# Substitutions in a minibinder against a DUF3291 domain-containing protein

Target sequence: MSHRYHLAQVNIARARAPMDHPLMRGFVEQLAPINALAEASPGFVWRLQTEEGDATSIQAFDDPQIIVNLSLWDSLEALRDYVYAGPHLELLKQRKEWMEKVDGPSLALWWLPAGQLPTLEDARRALQSLAERGSTAEAFSFARPFAAPSTQSLPA

Starting binder, 74 residues: GNVEMEYIWLFVRYVLEKGDIEDYKRLLKILEEFLEFLEDDDNKDDYDPEERERNIKRLKKLIKILKKKIKEEQ

Structure prediction before any mutation:
């Protein structure tokens, strides 16, 4: 059966320099392989990207060095499997060289009716909801996930 | 906040729910390395101090749980 809801995921980080700065070259070079891994993963639906194939040129927040990653998955299990198979040790070791922390939540999840795409406004709202209220059915984190509205009829 | 913390909690949830002995060992290594990273003074400014302290405490508890589970599976 096709999934009635898809899981939207946004994550953000603040780059230490503009994407064209030599400091960021290692990060930029990994974007295509990482995005290809996501697209090849079972349950991948969609990701935010420009004509060039990534999202680094999209300014979604007031701070121009905030990088946004927005994607859509057919289940939490699909997203989990992608993350678990990926280069988690590289994230731990490399993040200090390229990225700074953001104030407030850096990742949010929410369910979206199948056939719809998430917007940047949706992503900003989800991160704000987490900051103000913690995990809820409207927006949640991996630490306290919420199930899809799997018994609901989708709107016609 | 930090995206890797979210990924770590995802790993914890998966492994404690459905993991086998090799998953426990993999997660234990990840948590021990991340705990070392969090406790390193060179990295303390990457995190909110209160959040850092809470996460250190939580990681230590989880490491104890994982070590116990690994010992029990032997």
């Amino acid at each position: 059966m096709s999934h009635r809801y898809h899981l939207a995921q946004v994550n953000i980080a603040r780059a230490r320099a503009p994407m064209d700065h030599p400091l960021m070259r290692g990060f930029v070079e990994q974007l295509a392989p990482i995005n290809a891994l996501a697209e090849a993963s079972p349950g991948f639906v969609w990701r935010l990207q420009t004509e060039e194939g990534d999202a680094t040129s999209i300014q979604a927040f007031d701070d121009p060095q905030i990088i946004v990653n927005l994607s859509l998955w057919d289940s939490l299990e699909a997203l989990r499997d992608y993350v678990y198979a990926g280069p988690h040790l590289e994230l731990l070791k490399q993040r200090k060289e390229w990225m700074e922390k953001v104030d407030g939540p850096s990742l949010a999840l929410w369910w979206l009716p199948a056939g719809q795409l998430p917007t940047l406004e949706d992503a900003r709202r989800a991160l704000q909801s987490l900051a103000e209220r913690g995990s809820t059915a409207e927006a949640f984190s991996f630490a306290r996930p919420f199930a899809a509205p799997s018994t609901q009829s989708l709107p016609a | 906040g930090n995206v890797e913390m979210e990924y770590i909690w995802l790993f914890v949830r998966y492994v404690l729910e459905k993991g086998d002995i090799e998953d426990y060992k993999r997660l234990l290594k990840i948590l021990e390395e991340f705990l070392e990273f969090l406790e390193d003074d060179d990295n303390k400014d990457d995190y909110d101090p209160e959040e850092r302290e809470r996460n250190i405490k939580r990681l230590k508890k989880l490491i104890k749980i994982l070590k116990k589970k690994i010992k029990e599976e032997q």

The target site combines a helical face (R80, V83, Y84, L92, R95, K96), strand residues (N11, S106, L107) and loops around V102 and F142. The binder's first helix lies across it, its second helix meets the helical face, and its N-terminus hydrogen-bonds to the backbone of target V102 and G104.

All structures and binding changes here are computational predictions, not experimental observations. Each mutant is made from the best design so far, called the incumbent.

## N2D/R13Y/E33R/N43R

For the N2D/R13Y/E33R/N43R mutant, predicted binding strength shrinks. In the incumbent, binder N2 hydrogen-bonds to target S106, R13 rests on target P145 and N43 hydrogen-bonds to target K96, while E33 has no stable partner. Arginine at 43 might repel that lysine, but the mutant has no reliable pose to show it.

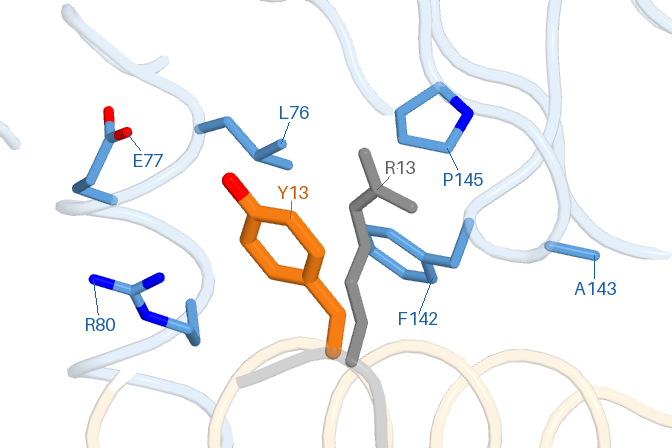
R13Y, with the old side chain gray, the new one orange and target residues including R80, F142 and P145 blue. These views use one predicted model apiece and draw its polar contacts as dashes; the text follows the consensus of the predictions, so the two can differ.

## R26G/D42P

R26G/D42P versus the incumbent in predicted binding: advantage to the incumbent. Binder R26 lies against target Y84 and bonds to its backbone, while the D42 backbone bonds to target K96. The mutant's placement is uncertain. Glycine removes a contacting side chain and may loosen helix 2, and proline may distort the loop.

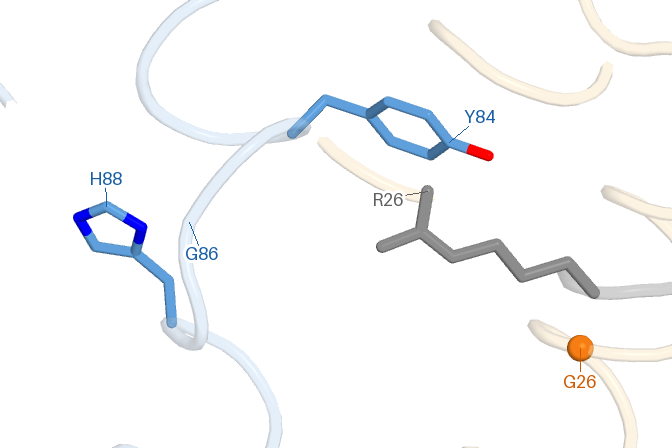
R26G near target Y84, G86 and H88.

## Y7F/L10H

Carrying Y7F/L10H, the binder forms an interaction predicted to be far weaker than the incumbent's. On helix 1, Y7 nestles against target V83, L107 and F142, and L10 against target R80 and F142. No dependable pose emerges, but polar histidine plausibly suits this largely hydrophobic patch poorly, and the missing tyrosine hydroxyl may also matter.

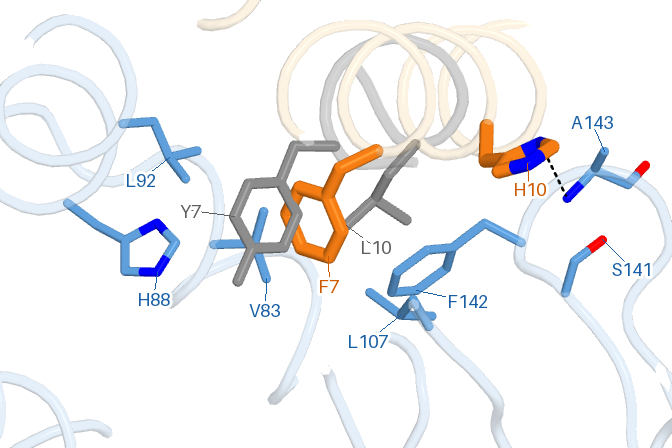
Y7F/L10H with target residues including V83, L107 and F142.

## Y7F/F11N/E33Q/N43V

The Y7F/F11N/E33Q/N43V mutant may well bind far less tightly than the incumbent, according to the prediction. It gives up the Y7 hydroxyl, the F11 ring that covers target V83 and Y84, and the N43 amide that bonds to target K96. Its own contacts are unresolved, so any of these losses could contribute.

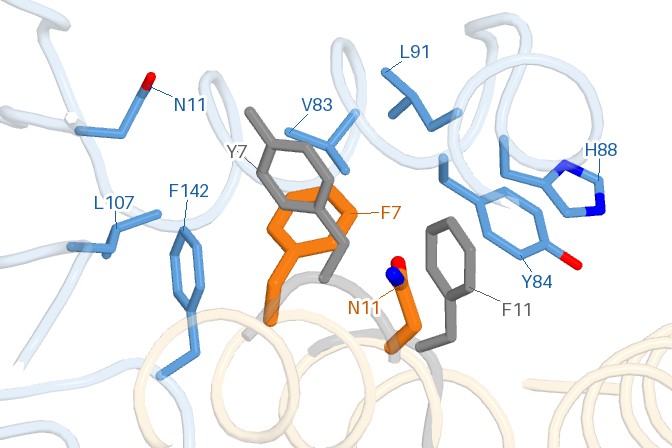
Y7F/F11N laid onto the incumbent's pose, near target V83, Y84 and F142.

## N43V/D45T

For N43V/D45T, computed binding strength falls. Both positions sit in a binder loop, where N43 bonds to target K96 and D45 grazes target K101. The mutant cannot be placed confidently, but losing a hydrogen-bonding group and a negative charge near two lysines may be costly.

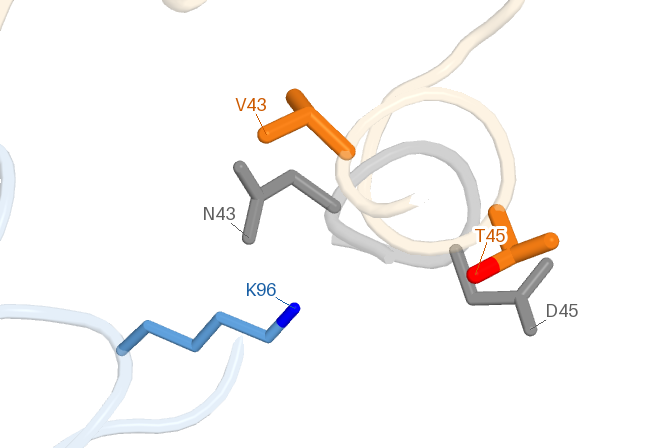
N43V/D45T beside target K96.

## F11M/R13T/L27I/I30L

F11M/R13T/L27I/I30L versus the incumbent: a large predicted binding advantage to the mutant, which becomes the incumbent. On helix 1, M11 meets target Y84 and H88, where phenylalanine met V83 and Y84, and T13 skims target R80 instead of resting on P145. On helix 2, two previously unengaged positions reach the target: I27 settles against Y84, and L30 brushes H88.

Elsewhere, binder Y14 gains packing and a hydrogen bond with target D81, and E17 a salt bridge with target R80. Some contacts go, including binder D23's bond to target Y84. Flexible methionine may let helix 1 seat better, though no substitution is tested alone.

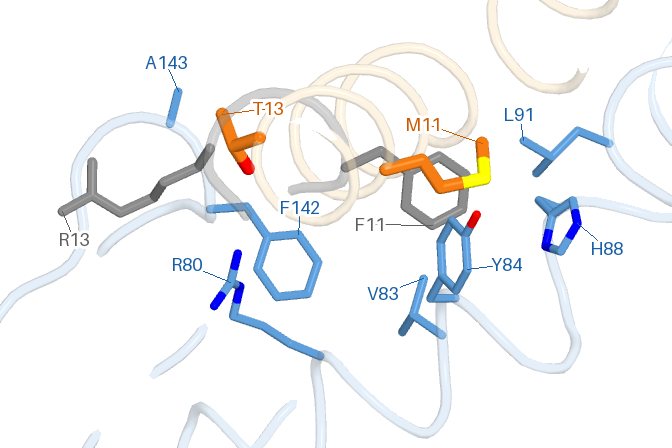
F11M/R13T with target residues including R80, Y84 and H88.

## N2Q/Y7N

With N2Q/Y7N, the modelled interaction is far weaker than the incumbent's. Binder Y7 by now hydrogen-bonds to target N11 and fits among target V83, L91, L107 and F142. Asparagine is probably too small and polar for that space, and N2Q may disturb the bond to target S106. The new contacts remain uncertain.

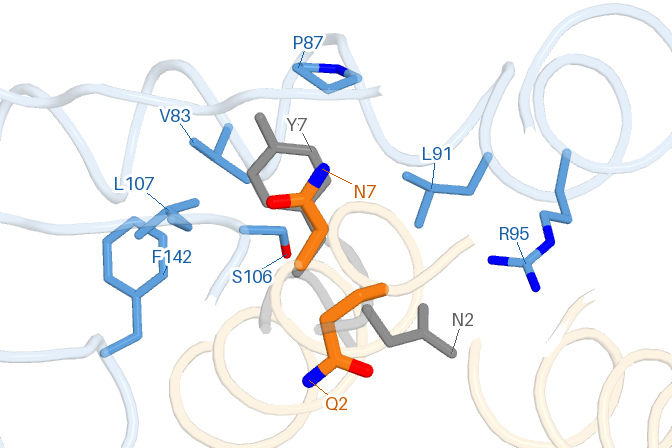
N2Q/Y7N laid onto the incumbent's pose, near target V83, S106 and F142.

## G1R/L10I/L30H/F34W

G1R/L10I/L30H/F34W is expected to bind much less tightly than the incumbent. Binder G1 pairs with the backbone of target V102 and G104, L10 contacts target R80, V83 and F142, L30 grazes target H88, and F34 covers target L91 and L92. Extra bulk or altered shape could spoil these fits, but no trustworthy pose singles out a cause.

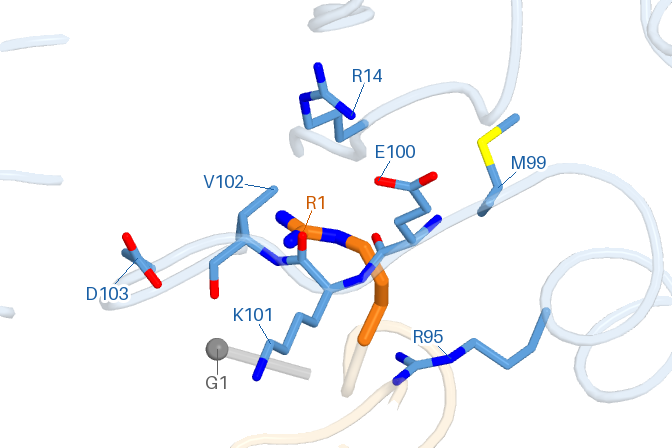
G1R laid onto the incumbent's pose, near target R95, K101 and V102.

## G1S/R58M

For G1S/R58M, predicted binding strength grows, and both substitutions carry forward. Binder S1 keeps the backbone pairing with target V102 and G104 and adds a hydrogen bond to the G104 backbone. Position 58, on helix 3, has no lasting target contact before or after. The small serine hydroxyl is therefore the likelier contributor, although it is not isolated.

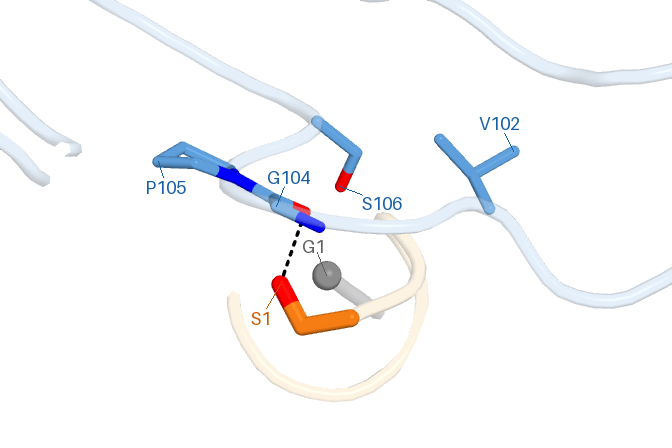
G1S beside target V102, G104, P105 and S106.

## T13W/E33M/F34N/F37I

T13W/E33M/F34N/F37I versus the incumbent in computed binding: a large advantage to the incumbent. Binder T13 and E33 make only glancing contact, whereas F34 and F37 on helix 2 together cover target L91, L92 and K96. Removing both rings probably strips away useful hydrophobic packing, though the mutant's pose is unsettled.

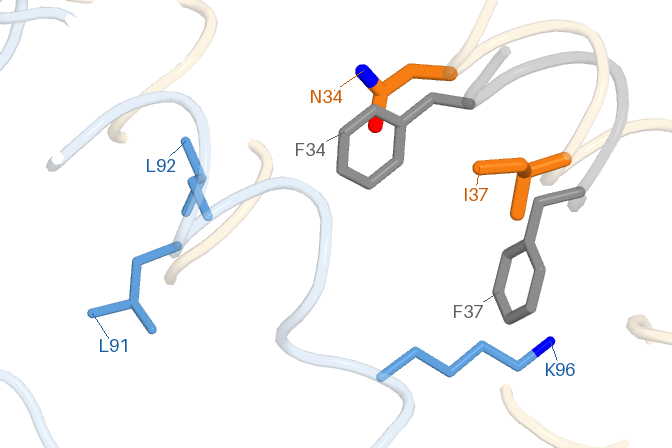
F34N/F37I near target L91, L92 and K96.

## V3M/E6Y

Carrying V3M/E6Y, the binder forms a much weaker predicted interaction than the incumbent. Early in helix 1, V3 and E6 both lean on target L107 and hydrogen-bond to target S106 and the F142 backbone, respectively. Larger side chains may crowd the target strand, but no reliable placement confirms this.

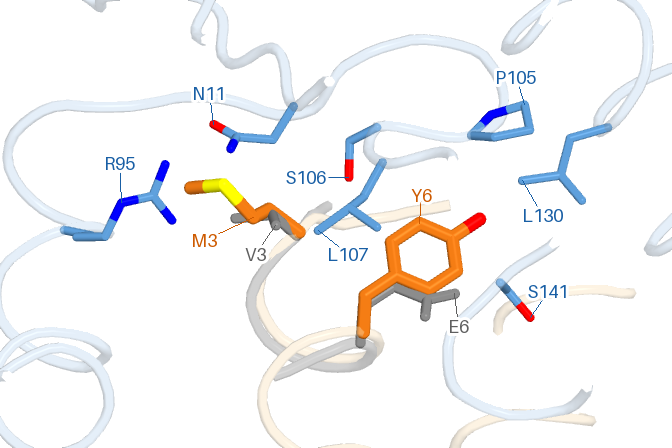
V3M/E6Y with target residues including N11, S106 and L107.

## E6D/L10F/M11F/E33K

E6D/L10F/M11F/E33K may well bind far less tightly than the incumbent, as modelled. The shorter D6 loses the bond to the target F142 backbone and the packing on target L107. F10 adds target Y84 to its contacts, F11 adds target V83 and L89, and K33, like the glutamate before it, only skims target L92.

Binder D23 regains its bond to target Y84, but V3 and W9 lose their packing on target L107 and F142, respectively. The larger rings may gain contact at the expense of the start of helix 1.

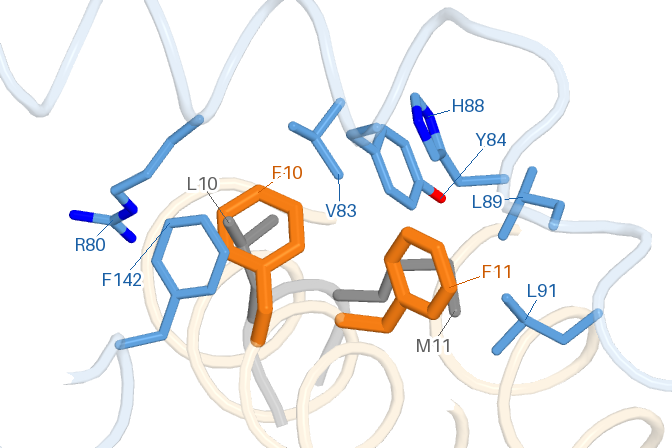
L10F/M11F with target residues including V83, Y84 and F142.

## E4L/E33D

For E4L/E33D, predicted binding strength shrinks sharply. Leucine at binder position 4 contacts target L92 but forfeits the salt bridge to target R95, while D33 gains one to target K93. Binder S1 also loses its bonds to target V102 and G104, suggesting that the E4 bridge helps hold the N-terminus in place.

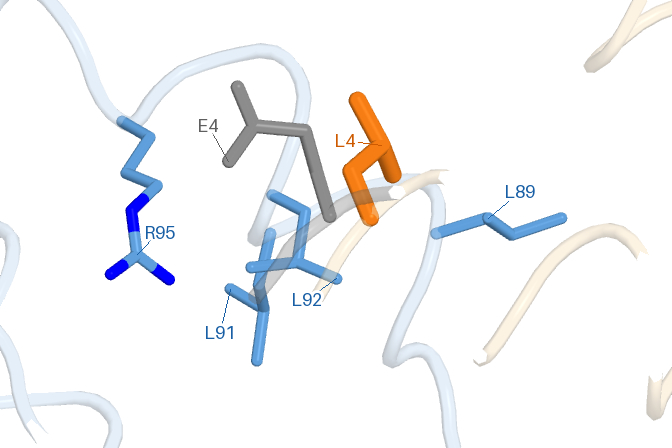
E4L near target L89, L91, L92 and R95.

## D46E/E73A

D46E/E73A versus the incumbent in predicted binding: advantage to the mutant, which takes over as incumbent. In the binder loop, E46 retains aspartate's salt bridge to target R16 and backbone bond to target R95, and adds a salt bridge to R95, although binder Y47 loses its packing there. Position 73, on helix 3, has no steady target partner either way, so glutamate's longer reach is the more plausible explanation.

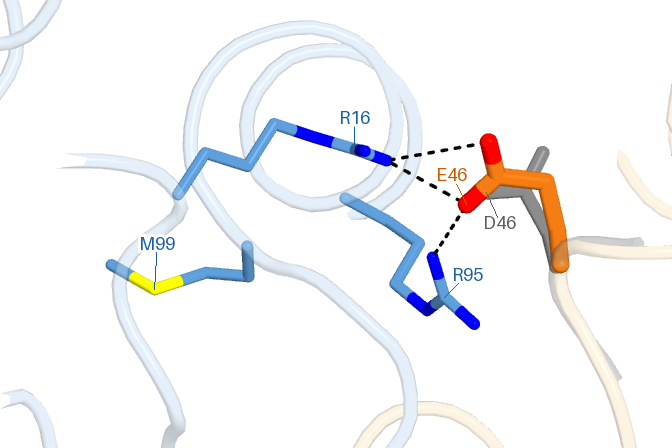
D46E beside target R16, R95 and M99.

## N2S/W9F/M11L/Y14R

With N2S/W9F/M11L/Y14R, the computed interaction is far weaker than the incumbent's. Binder S2 lacks asparagine's bonds to the backbone of target E100 and V102, and S1 lets go of target V102 and G104. F9 keeps target A143 but loses F142, while L11 adds target V83 and L89. R14 trades tyrosine's hydrogen bond with target D81 for a salt bridge and leaves target R80. The released N-terminus may outweigh the gains.

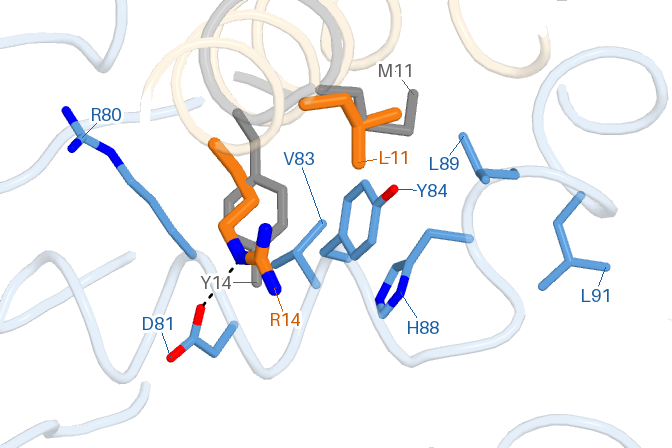
M11L/Y14R with target residues including D81, V83 and Y84.

## S1F/E17D

S1F/E17D is expected to bind much less tightly than the incumbent. Binder F1 lies against target A143, abandoning serine's bonds to target V102, G104 and S106. D17 keeps the salt bridge to target R80 but sits near the like-charged target E77. The lost terminal bonds seem the larger cost.

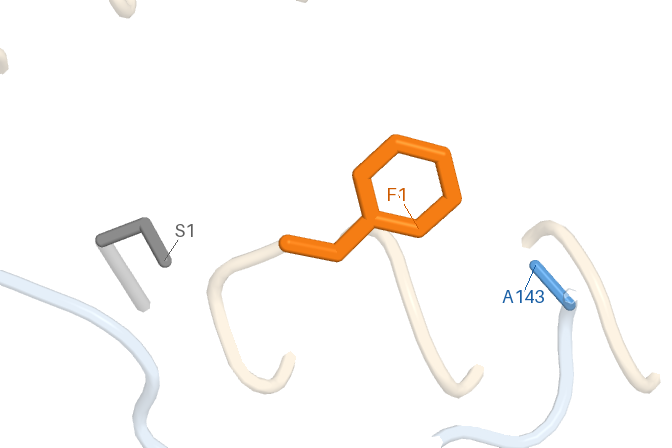
S1F near target A143, with the old binder laid onto the new pose.

## G1S/F11M/R13T/L27I/I30L/D46E/R58M/E73A

The best design carries these eight substitutions. It is predicted to bind far better than the start, with a confidently modelled interface.

Final sequence: SNVEMEYIWLMVTYVLEKGDIEDYKRILKLLEEFLEFLEDDDNKDEYDPEERERNIKMLKKLIKILKKKIKEAQ

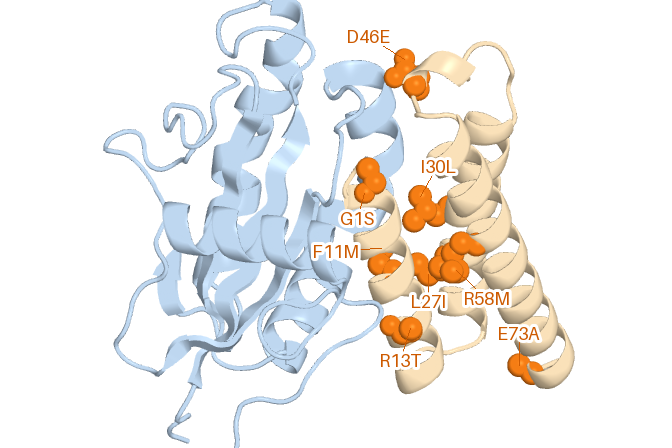
The final complex, with the target pale blue, the binder pale orange and side chains that differ from the start as orange spheres.

## What the target wants from a binder

The predictions favor a small residue at binder position 1, with serine and the neighboring N2 bonding to the target's E100–G104 backbone. Along helix 1 they favor Y7, L10 and M11 over target V83, Y84, L107 and F142, flanked by compact V3, aromatic W9 and an E6 long enough to reach the target backbone. On helix 2, hydrophobic I27 meets target Y84, and aromatic F34 and F37 cover target L92. Around this core, binder glutamates 4, 17 and 46 pair with target arginines, and Y14 bonds to target D81.

The predictions disfavor mutants with bulk at position 1, polar replacements in the hydrophobic core or no acid at position 4, even when new contacts appear elsewhere. Because every mutant combines substitutions, these preferences for individual positions remain inferences.